# Mutating a nanobody against an Empedobacter lipocalin-like protein

The target is a lipocalin-like domain-containing protein from Empedobacter.

Target sequence, possibly one domain of the protein: MVLGSFVVTNAQTESETLNWLQENKPTLDHVNCQAYNLYGDYFEITDDYVKLYNDEKQYCKIYWKDVTKVTTEDNFFYLISNKKVDDKNVQLKMLITNTPARESFVNALRHMVDLKTTIAKSKLF

Starting nanobody, numbered sequentially along the chain: QVQLQESGGGLVQAGGSLRLSCAASGSSVRDNSVTWYRQAPGKQREWVATMLPHGITDYASSVEGRFTLSRDNAKNTVYLQMNSLKPEDTAVYYCNLKKDGKRYWGQGTQVTVSS

Folding the sequences together gives this model.
């Protein structure tokens, strides 16, 4: 069971969303980076990026500002960036088998992306 | 003390098949993730495929459709069926098991695919 549900509201801040994601990382059963064939032992979530890495100095880093969408397929969900390697989007493929936990994690990822898009627009003005 | 033993590697012509085995002791393949990696000479280790505890499998894009994971819980063994092999699949294949945040590795088994 997740530590807590993530319900998307306009009142949730970037800091609250990031903290929730950090606390709920352990619900991830599996994370890999599709463009690099990278299965990561370590998953880092920051206010700027997510990073999947291992002890072999291999990593896959996706900045929130570069994320175009969060999609789902069965028990898998994807954080998709606009960066490409060999004409394939750099993206994380994630698995959470517990359905309420997966839905909450997807909601939190989508909210973080929405917040980062909103913040980027306000900085332009 | 978790120990892993790979077997089933060998020399095969392109288009051929091999089945690798990862036999575990000291921990259950049913309850822990088992992952196959490969490493060709002079290259970094590459993720190949993962068997998760509830039987869900996932594959690197370079092998999806050609490689298939299965397991035999009674023998505490995970299998990697490798079909339609290509010279690019030549590598030492390693399995590991992740338990309590720690990975346990086997010694590796050589797969050589000739053209």
């Amino acid at each position: 069971m997740v530590l807590g549900s993530f319900v998307v509201t306009n009142a949730q801040t970037e800091s609250e969303t990031l903290n929730w994601l950090q606390e709920n990382k352990p619900t991830l059963d599996h994370v890999n980076c599709q463009a690099y064939n990278l299965y990561g032992d370590y998953f880092e979530i920051t206010d700027d990026y997510v990073k999947l890495y291992n002890d072999e100095k291999q990593y896959c880093k996706i900045y929130w500002k570069d994320v175009t969408k969060v999609t789902t397929e069965d028990n898998f969900f994807y954080l998709i960036s606009n960066k490409k390697v060999d004409d394939k989007n750099v993206q994380l493929k994630m698995l959470i088998t517990n359905t309420p936990a997966r839905e909450s994690f997807v909601n939190a990822l989508r909210h973080m992306v929405d917040l980062k898009t909103t913040i980027a627009k306000s900085k332009l003005f | 003390q978790v120990q892993l033993q790979e077997s089933g590697g060998g020399l095969v012509q392109a288009g051929g098949s091999l089945r690798l085995s990862c036999a575990a002791s000291g921990s259950s393949v049913r309850d822990n993730s088992v992952t196959w990696y490969r490493q060709a000479p002079g290259k970094q280790r590459e993720w190949v495929a993962t068997m998760l505890p509830h039987g869900i499998t996932d594959y690197a894009s370079s092998v999806e459709g050609r490689f298939t994971l299965s397991r035999d819980n009674a023998k505490n063994t995970v299998y990697l069926q490798m079909n339609s092999l290509k010279p690019e699949d030549t590598a030492v294949y390693y399995c590991n098991l992740k338990k309590d945040g720690k990975r346990y590795w086997g010694q590796g088994t050589q797969v050589t695919v000739s053209s």

All structures and binding effects described here are computed predictions; none has been measured.

## 1. Asp58→Gln

What happens if Asp58→Gln removes a negative charge from the binder's CDR2 loop?

The mutation is expected to hurt binding. Aspartate forms a salt bridge with target Lys93 and hydrogen bonds with target His30 and Asn32. Glutamine keeps the packing against target His30, Phe76 and Lys93, but hydrogen-bonds only to the lysine. Binder Glu46 and Ser62 also lose hydrogen bonds to target Asn37. A short carboxylate seems to suit this polar cluster, and the starting design remains the running best.

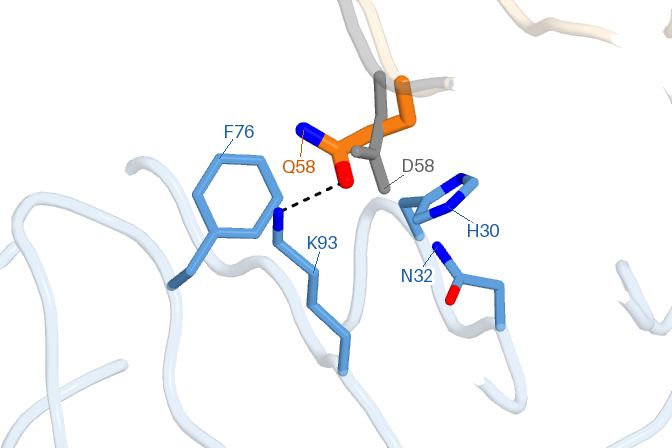
Asp58→Gln, with the old side chain in gray, the new in orange, and target His30, Asn32, Phe76 and Lys93 in blue. In every panel, a dashed line is a polar contact in that particular model; the text counts only contacts that most of the models share.

## 2. His54→Tyr + Asp58→Tyr

How does CDR2 fare with two new tyrosines, His54→Tyr + Asp58→Tyr?

This pair is expected to hurt badly and is dropped. Binder His54 has no steady contact to lose, whereas replacing Asp58 removes the charge that pairs with target Lys93. The variant cannot be placed reliably on the target, so blaming position 58 is only an inference.

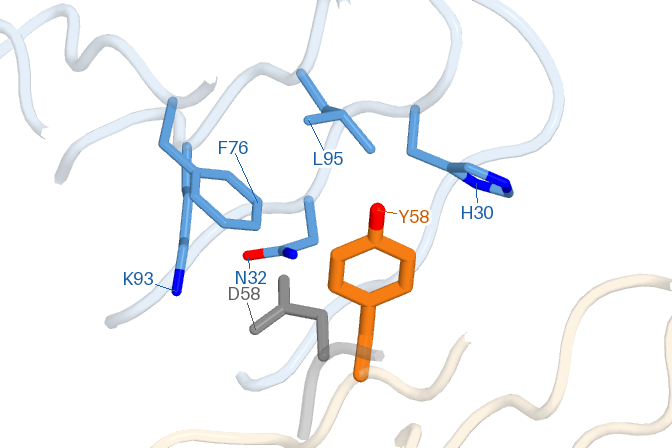
Asp58→Tyr beside target His30, Asn32, Phe76, Lys93 and Leu95.

## 3. Arg103→Ser

What does Arg103→Ser, a much shorter side chain in CDR3, do to binding?

Little change is expected, and arginine stays. It packs against target Tyr39 and Asp41 and forms a salt bridge with the latter, while serine only grazes Asp41. Perhaps the bridge earns little more than the cost of immobilizing a long side chain and stripping water from both charges.

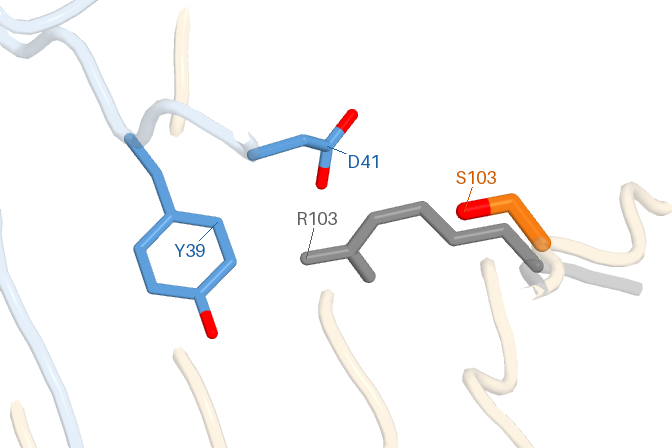
Arg103→Ser with target Tyr39 and Asp41.

## 4. Ile56→Tyr

Suppose Ile56→Tyr trades a branched CDR2 side chain for an aromatic one: what follows?

Predicted binding stays about level, so isoleucine is retained. It rests against target Phe76 and Leu95. Tyrosine keeps Leu95 and gives up Phe76, reaching target Thr97 and hydrogen-bonding to target Asn75 instead. The gains and the loss may roughly cancel.

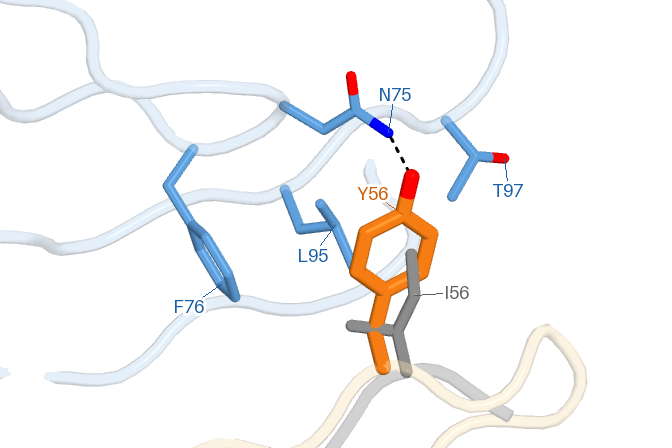
Ile56→Tyr among target Asn75, Phe76, Leu95 and Thr97.

## 5. Leu52→Phe + Lys98→Thr

What should we expect from Leu52→Phe + Lys98→Thr, in CDR2 and CDR3 respectively?

Together they are expected to hurt a great deal, and neither is kept. Phenylalanine preserves leucine's contact with target His30 and adds target Leu95, while threonine loses lysine's faint touch on target Asp41. Meanwhile, binder Thr50 and Asp58 stop packing against His30, and binder Trp47 loses target Leu38. The ring may disturb its neighbors, although the lysine's removal could also contribute.

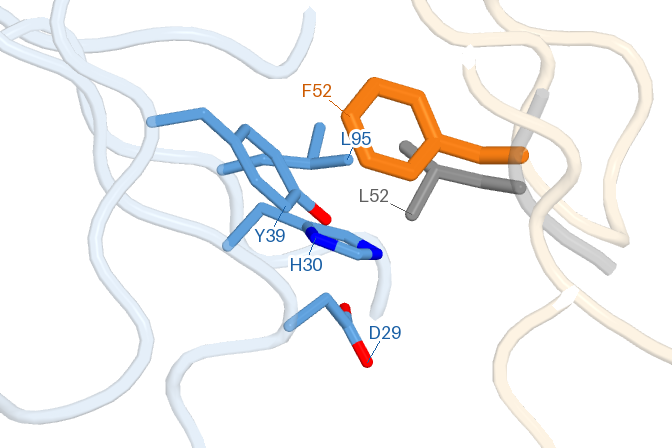
Leu52→Phe near target Asp29, His30, Tyr39 and Leu95.

## 6. Leu52→Asn + Asp58→Ser

Where do two small polar residues, Leu52→Asn + Asp58→Ser, take CDR2?

They are expected to hurt severely, leaving the running best unchanged. The binder gives up a hydrophobic side chain against target His30 and the carboxylate facing target Lys93. No dependable bound structure emerges, so we cannot say what the replacements touch.

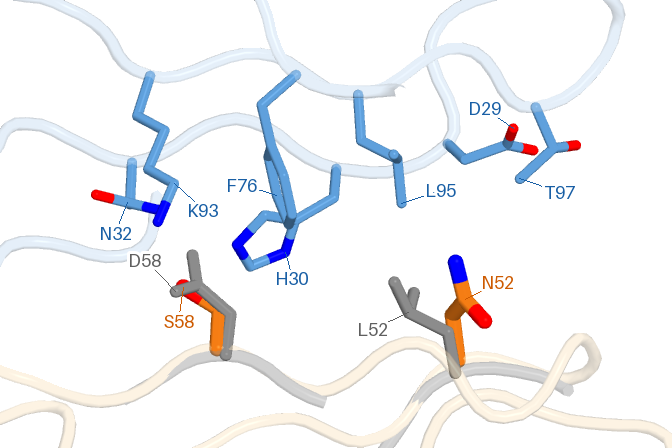
Leu52→Asn + Asp58→Ser laid onto the earlier design's pose, near target residues including His30, Asn32, Phe76 and Lys93.

## 7. Ile56→Val + Asp58→His

And if CDR2 receives Ile56→Val + Asp58→His?

The combination is expected to hurt greatly and is set aside. Valine offers less hydrocarbon to target Phe76 and Leu95, and histidine cannot supply a negative charge for target Lys93. Either could matter, but the modelled placement is too uncertain to show new contacts.

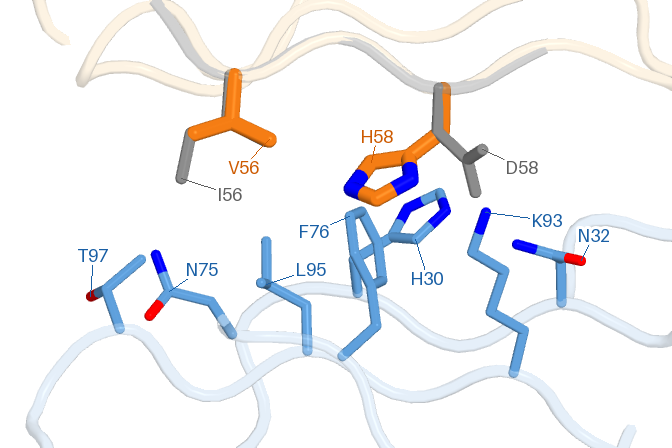
Ile56→Val + Asp58→His laid onto the earlier design's pose, near target residues including His30, Phe76, Lys93 and Leu95.

## 8. His54→Gln + Arg103→Lys

What comes of His54→Gln + Arg103→Lys, which puts an amide in CDR2 and exchanges one positive residue for another in CDR3?

This is expected to help, and both mutations enter the running best. Lysine gives up arginine's packing against target Tyr39 but forms salt bridges with both target Asp41 and Asp55, where arginine bridges only to Asp41. Glutamine brushes target Asp29 and Thr97, where histidine has no steady partner. Pairing with both acids is a plausible benefit, though neither mutation is tested alone.

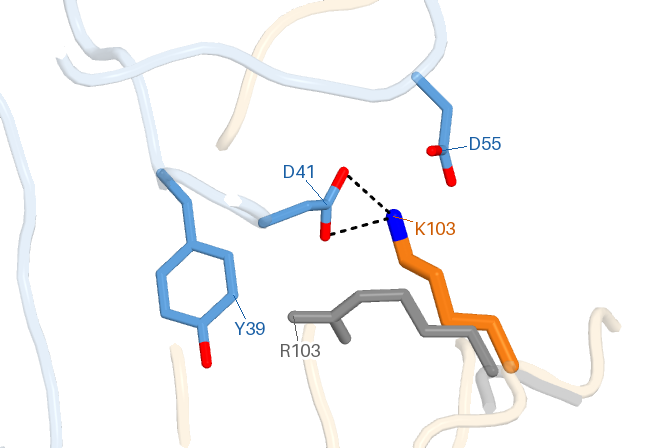
Arg103→Lys with target Tyr39, Asp41 and Asp55.

## 9. Tyr59→Phe

Does removing a CDR2 hydroxyl through Tyr59→Phe make a difference?

Hardly any is expected, so tyrosine remains. Its marginal contact with target Gln34 disappears, and binder Leu52 picks up packing against target Asp29. The hydroxyl appears to contribute little to the interface.

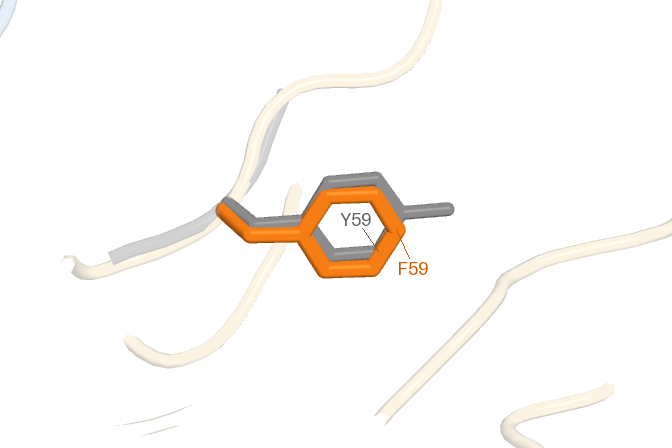
Tyr59→Phe, with no target residue close enough to be drawn.

## 10. Thr50→Val + Lys103→Trp

How does the binder respond when Thr50→Val + Lys103→Trp makes CDR2 and CDR3 more hydrophobic?

The change is expected to hurt and is not carried forward. Valine packs against target Tyr39 in place of threonine's partner, target His30. Tryptophan lies against target Asp41 but forms neither of lysine's salt bridges. Binder Trp47 gains contact with His30, while binder Ile56 loses target Phe76 and binder Ser62 loses its hydrogen bond to target Asn37. Lost polar interactions may explain the cost, which cannot be assigned to one mutation.

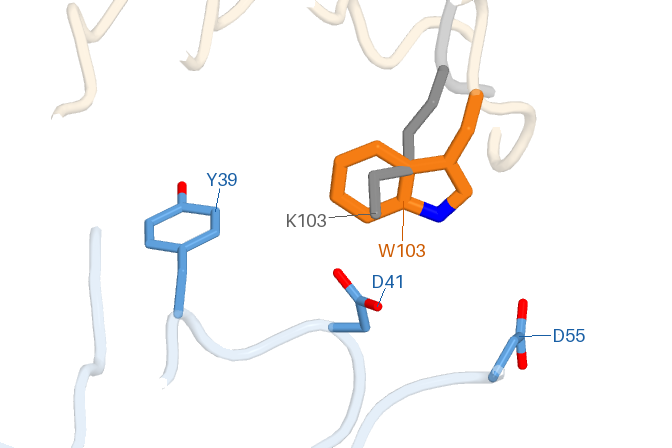
Lys103→Trp beside target Tyr39, Asp41 and Asp55.

## 11. Thr57→Asn + Asp58→His

What about the adjacent CDR2 mutations Thr57→Asn + Asp58→His?

They are expected to hurt sharply, and both are discarded. Binder Thr57 only skims target Phe76, whereas Asp58 bonds to target His30, Asn32 and Lys93. The variant has no trustworthy docked arrangement to inspect, but the earlier trials make the missing aspartate the likelier cause.

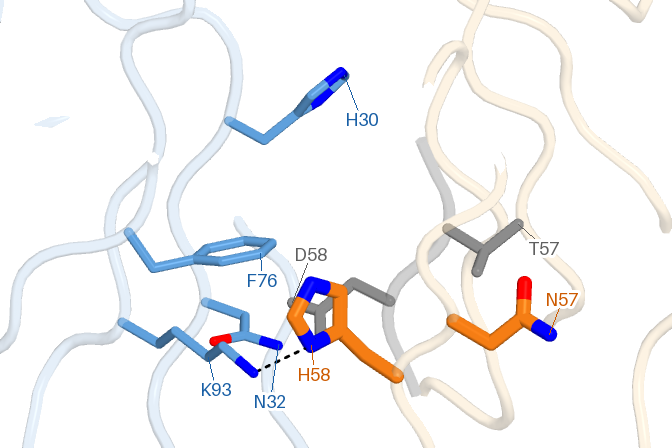
Thr57→Asn + Asp58→His with target His30, Asn32, Phe76 and Lys93.

## 12. Thr50→Val + Lys103→Tyr

Which way does Thr50→Val + Lys103→Tyr go, with a hydroxyl-bearing ring in CDR3?

It is expected to hurt, so the running best stands. Tyrosine packs against and hydrogen-bonds to target Asp41, but the salt bridges to that residue and target Asp55 vanish. Position 50 again switches from target His30 to Tyr39; binder Trp47 gains His30 as binder Leu52 loses it. Because this trial and trial 10 both introduce valine and remove lysine, they cannot separate those effects.

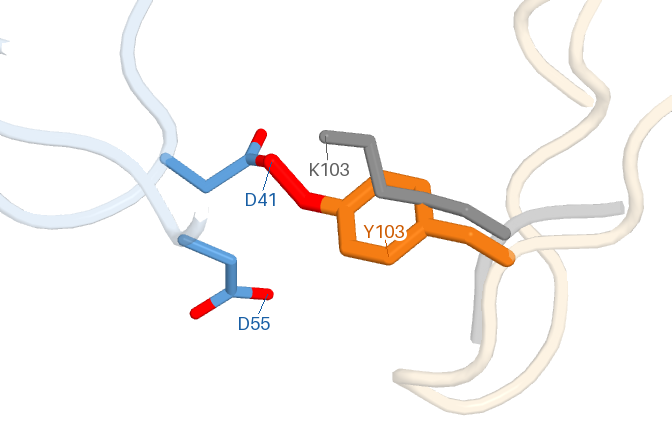
Lys103→Tyr next to target Asp41 and Asp55.

## 13. Thr35→Leu + Leu52→Ile

What results from Thr35→Leu + Leu52→Ile, enlarging a CDR1 side chain and moving a branch point in CDR2?

The pair is expected to help and joins the running best. Leu35 packs against target Tyr39, which threonine scarcely reaches, and position 52 moves from target His30 to Leu95. Binder Trp47 now contacts His30, and binder Lys98 hydrogen-bonds to Tyr39. Both new side chains find nonpolar surfaces, so improved packing by either or both is a reasonable explanation.

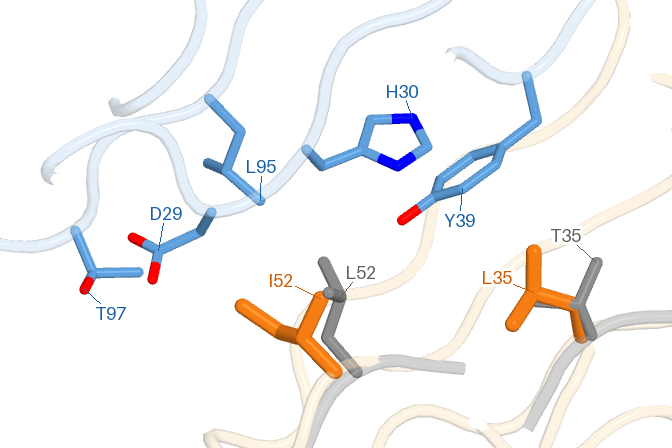
Thr35→Leu + Leu52→Ile with target Asp29, His30, Tyr39, Leu95 and Thr97.

## 14. Thr50→His

How does an imidazole ring fare in CDR2, through Thr50→His?

It is expected to help, and the running best takes it up. Threonine simply packs against target His30. Histidine keeps that contact, adds a hydrogen bond to it and also reaches target Tyr39. Its polar ring seems suited to engaging both residues, whereas threonine and valine each pack against just one.

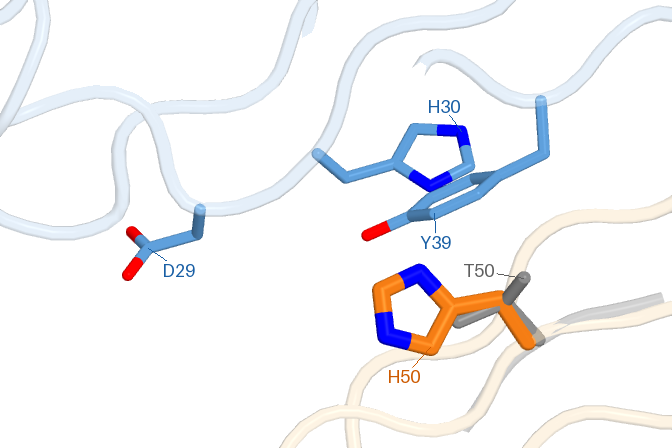
Thr50→His near target Asp29, His30 and Tyr39.

## 15. Leu35→Ala

What if Leu35→Ala trims this CDR1 side chain to a methyl group?

The trimming is expected to hurt, so leucine stays. Alanine falls short of target Tyr39, binder Lys98 loses its hydrogen bond to that tyrosine, and binder Gln54 no longer packs against target Thr97. This single mutation suggests that leucine's reach matters, both for direct packing and perhaps for steadying other contacts.

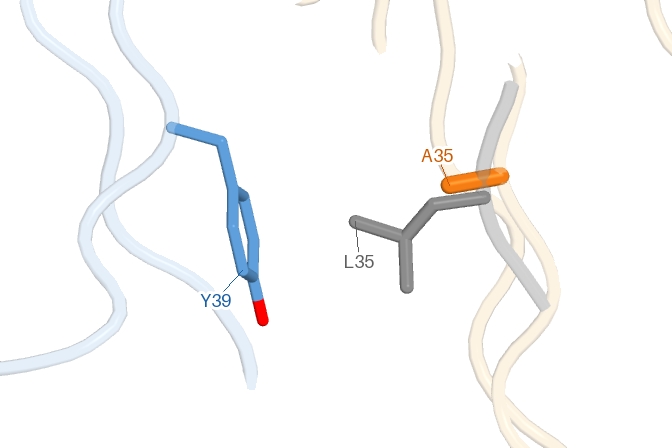
Leu35→Ala with target Tyr39.

## 16. His50→Ser

What is the effect of His50→Ser, which places a small hydroxyl side chain in CDR2?

Serine is expected to hurt, and histidine is retained. Serine still touches and hydrogen-bonds to target His30, but contact with target Tyr39 is gone, as is binder Asp58's hydrogen bond to His30. A hydrogen bond alone apparently does not reproduce what the ring provides.

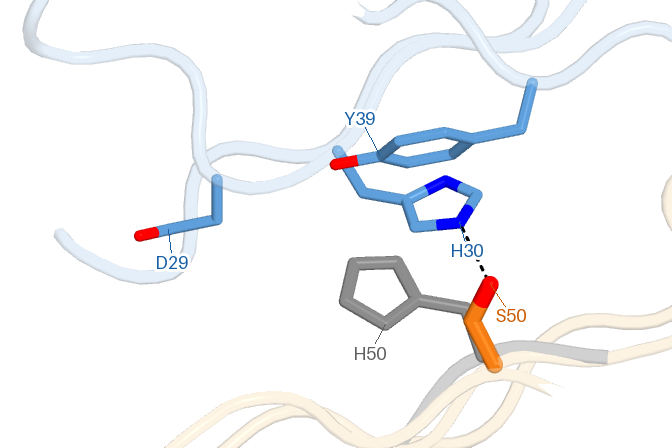
His50→Ser beside target Asp29, His30 and Tyr39.

## 17. Ile52→His + Asp58→Tyr

How do two new rings in CDR2, Ile52→His + Asp58→Tyr, play out?

They are expected to hurt heavily, and neither is adopted. Histidine keeps isoleucine's contact with target Asp29 but loses target Leu95. Tyrosine packs against target His30, Phe76 and Leu95 while forfeiting aspartate's hydrogen bonds and salt bridge. That packing, even with a new hydrogen bond from binder Gln54 to target Thr97, appears unable to offset the losses.

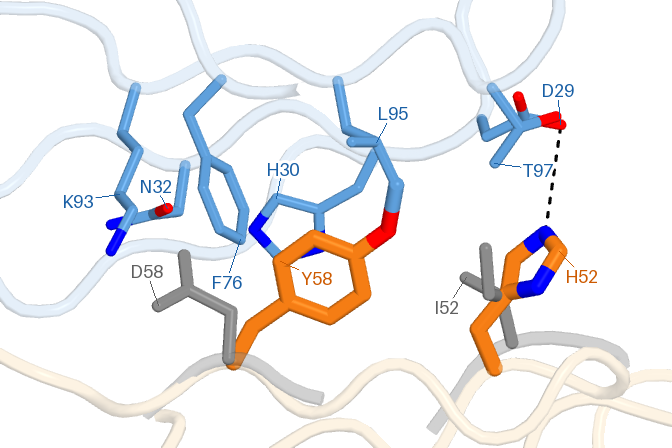
Ile52→His + Asp58→Tyr among target Asp29, His30, Asn32, Phe76, Lys93, Leu95 and Thr97.

## What this target wants from a binder

The overall best design comes from trial 14 and carries Thr35→Leu + Thr50→His + Leu52→Ile + His54→Gln + Arg103→Lys. It is predicted to bind far better than the start, with a confidently modelled interface.

Final sequence: QVQLQESGGGLVQAGGSLRLSCAASGSSVRDNSVLWYRQAPGKQREWVAHMIPQGITDYASSVEGRFTLSRDNAKNTVYLQMNSLKPEDTAVYYCNLKKDGKKYWGQGTQVTVSS

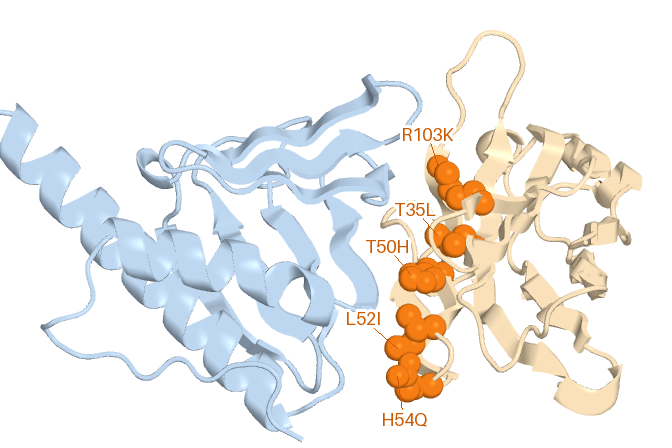
The whole final complex, with the target pale blue, the binder pale orange and the side chains that differ from the start as orange spheres.

The predictions most consistently favor aspartate at binder position 58, joining target His30, Asn32 and Lys93. Every variant lacking it fares worse, although only glutamine is tested alone. They also favor histidine at binder position 50, spanning target His30 and Tyr39, and a hydrophobic side chain with leucine's reach at position 35, against Tyr39.

Around this core, binder Ile52 and Ile56 cover target Leu95, with tyrosine tolerated at position 56. Binder Lys103 pairs with target Asp41 and Asp55, and binder Gln54 meets target Thr97. Support for Ile52, Gln54 and Lys103 comes only from paired mutations, and serine can replace the original Arg103 with little predicted effect.

The nanobody's framework also contributes: Trp47 lies against target His30, Asn32, Asn37 and Tyr39, Arg45 forms a salt bridge with target Glu56, and Gln44 hydrogen-bonds to target Gln58. No trial tests these positions.

The predictions argue against removing the charge at binder position 58, shrinking Leu35 or His50, and combining valine at 50 with an aromatic residue at 103. They favor adding packing around target Tyr39 while keeping the polar network at target His30, Asn32 and Lys93 intact.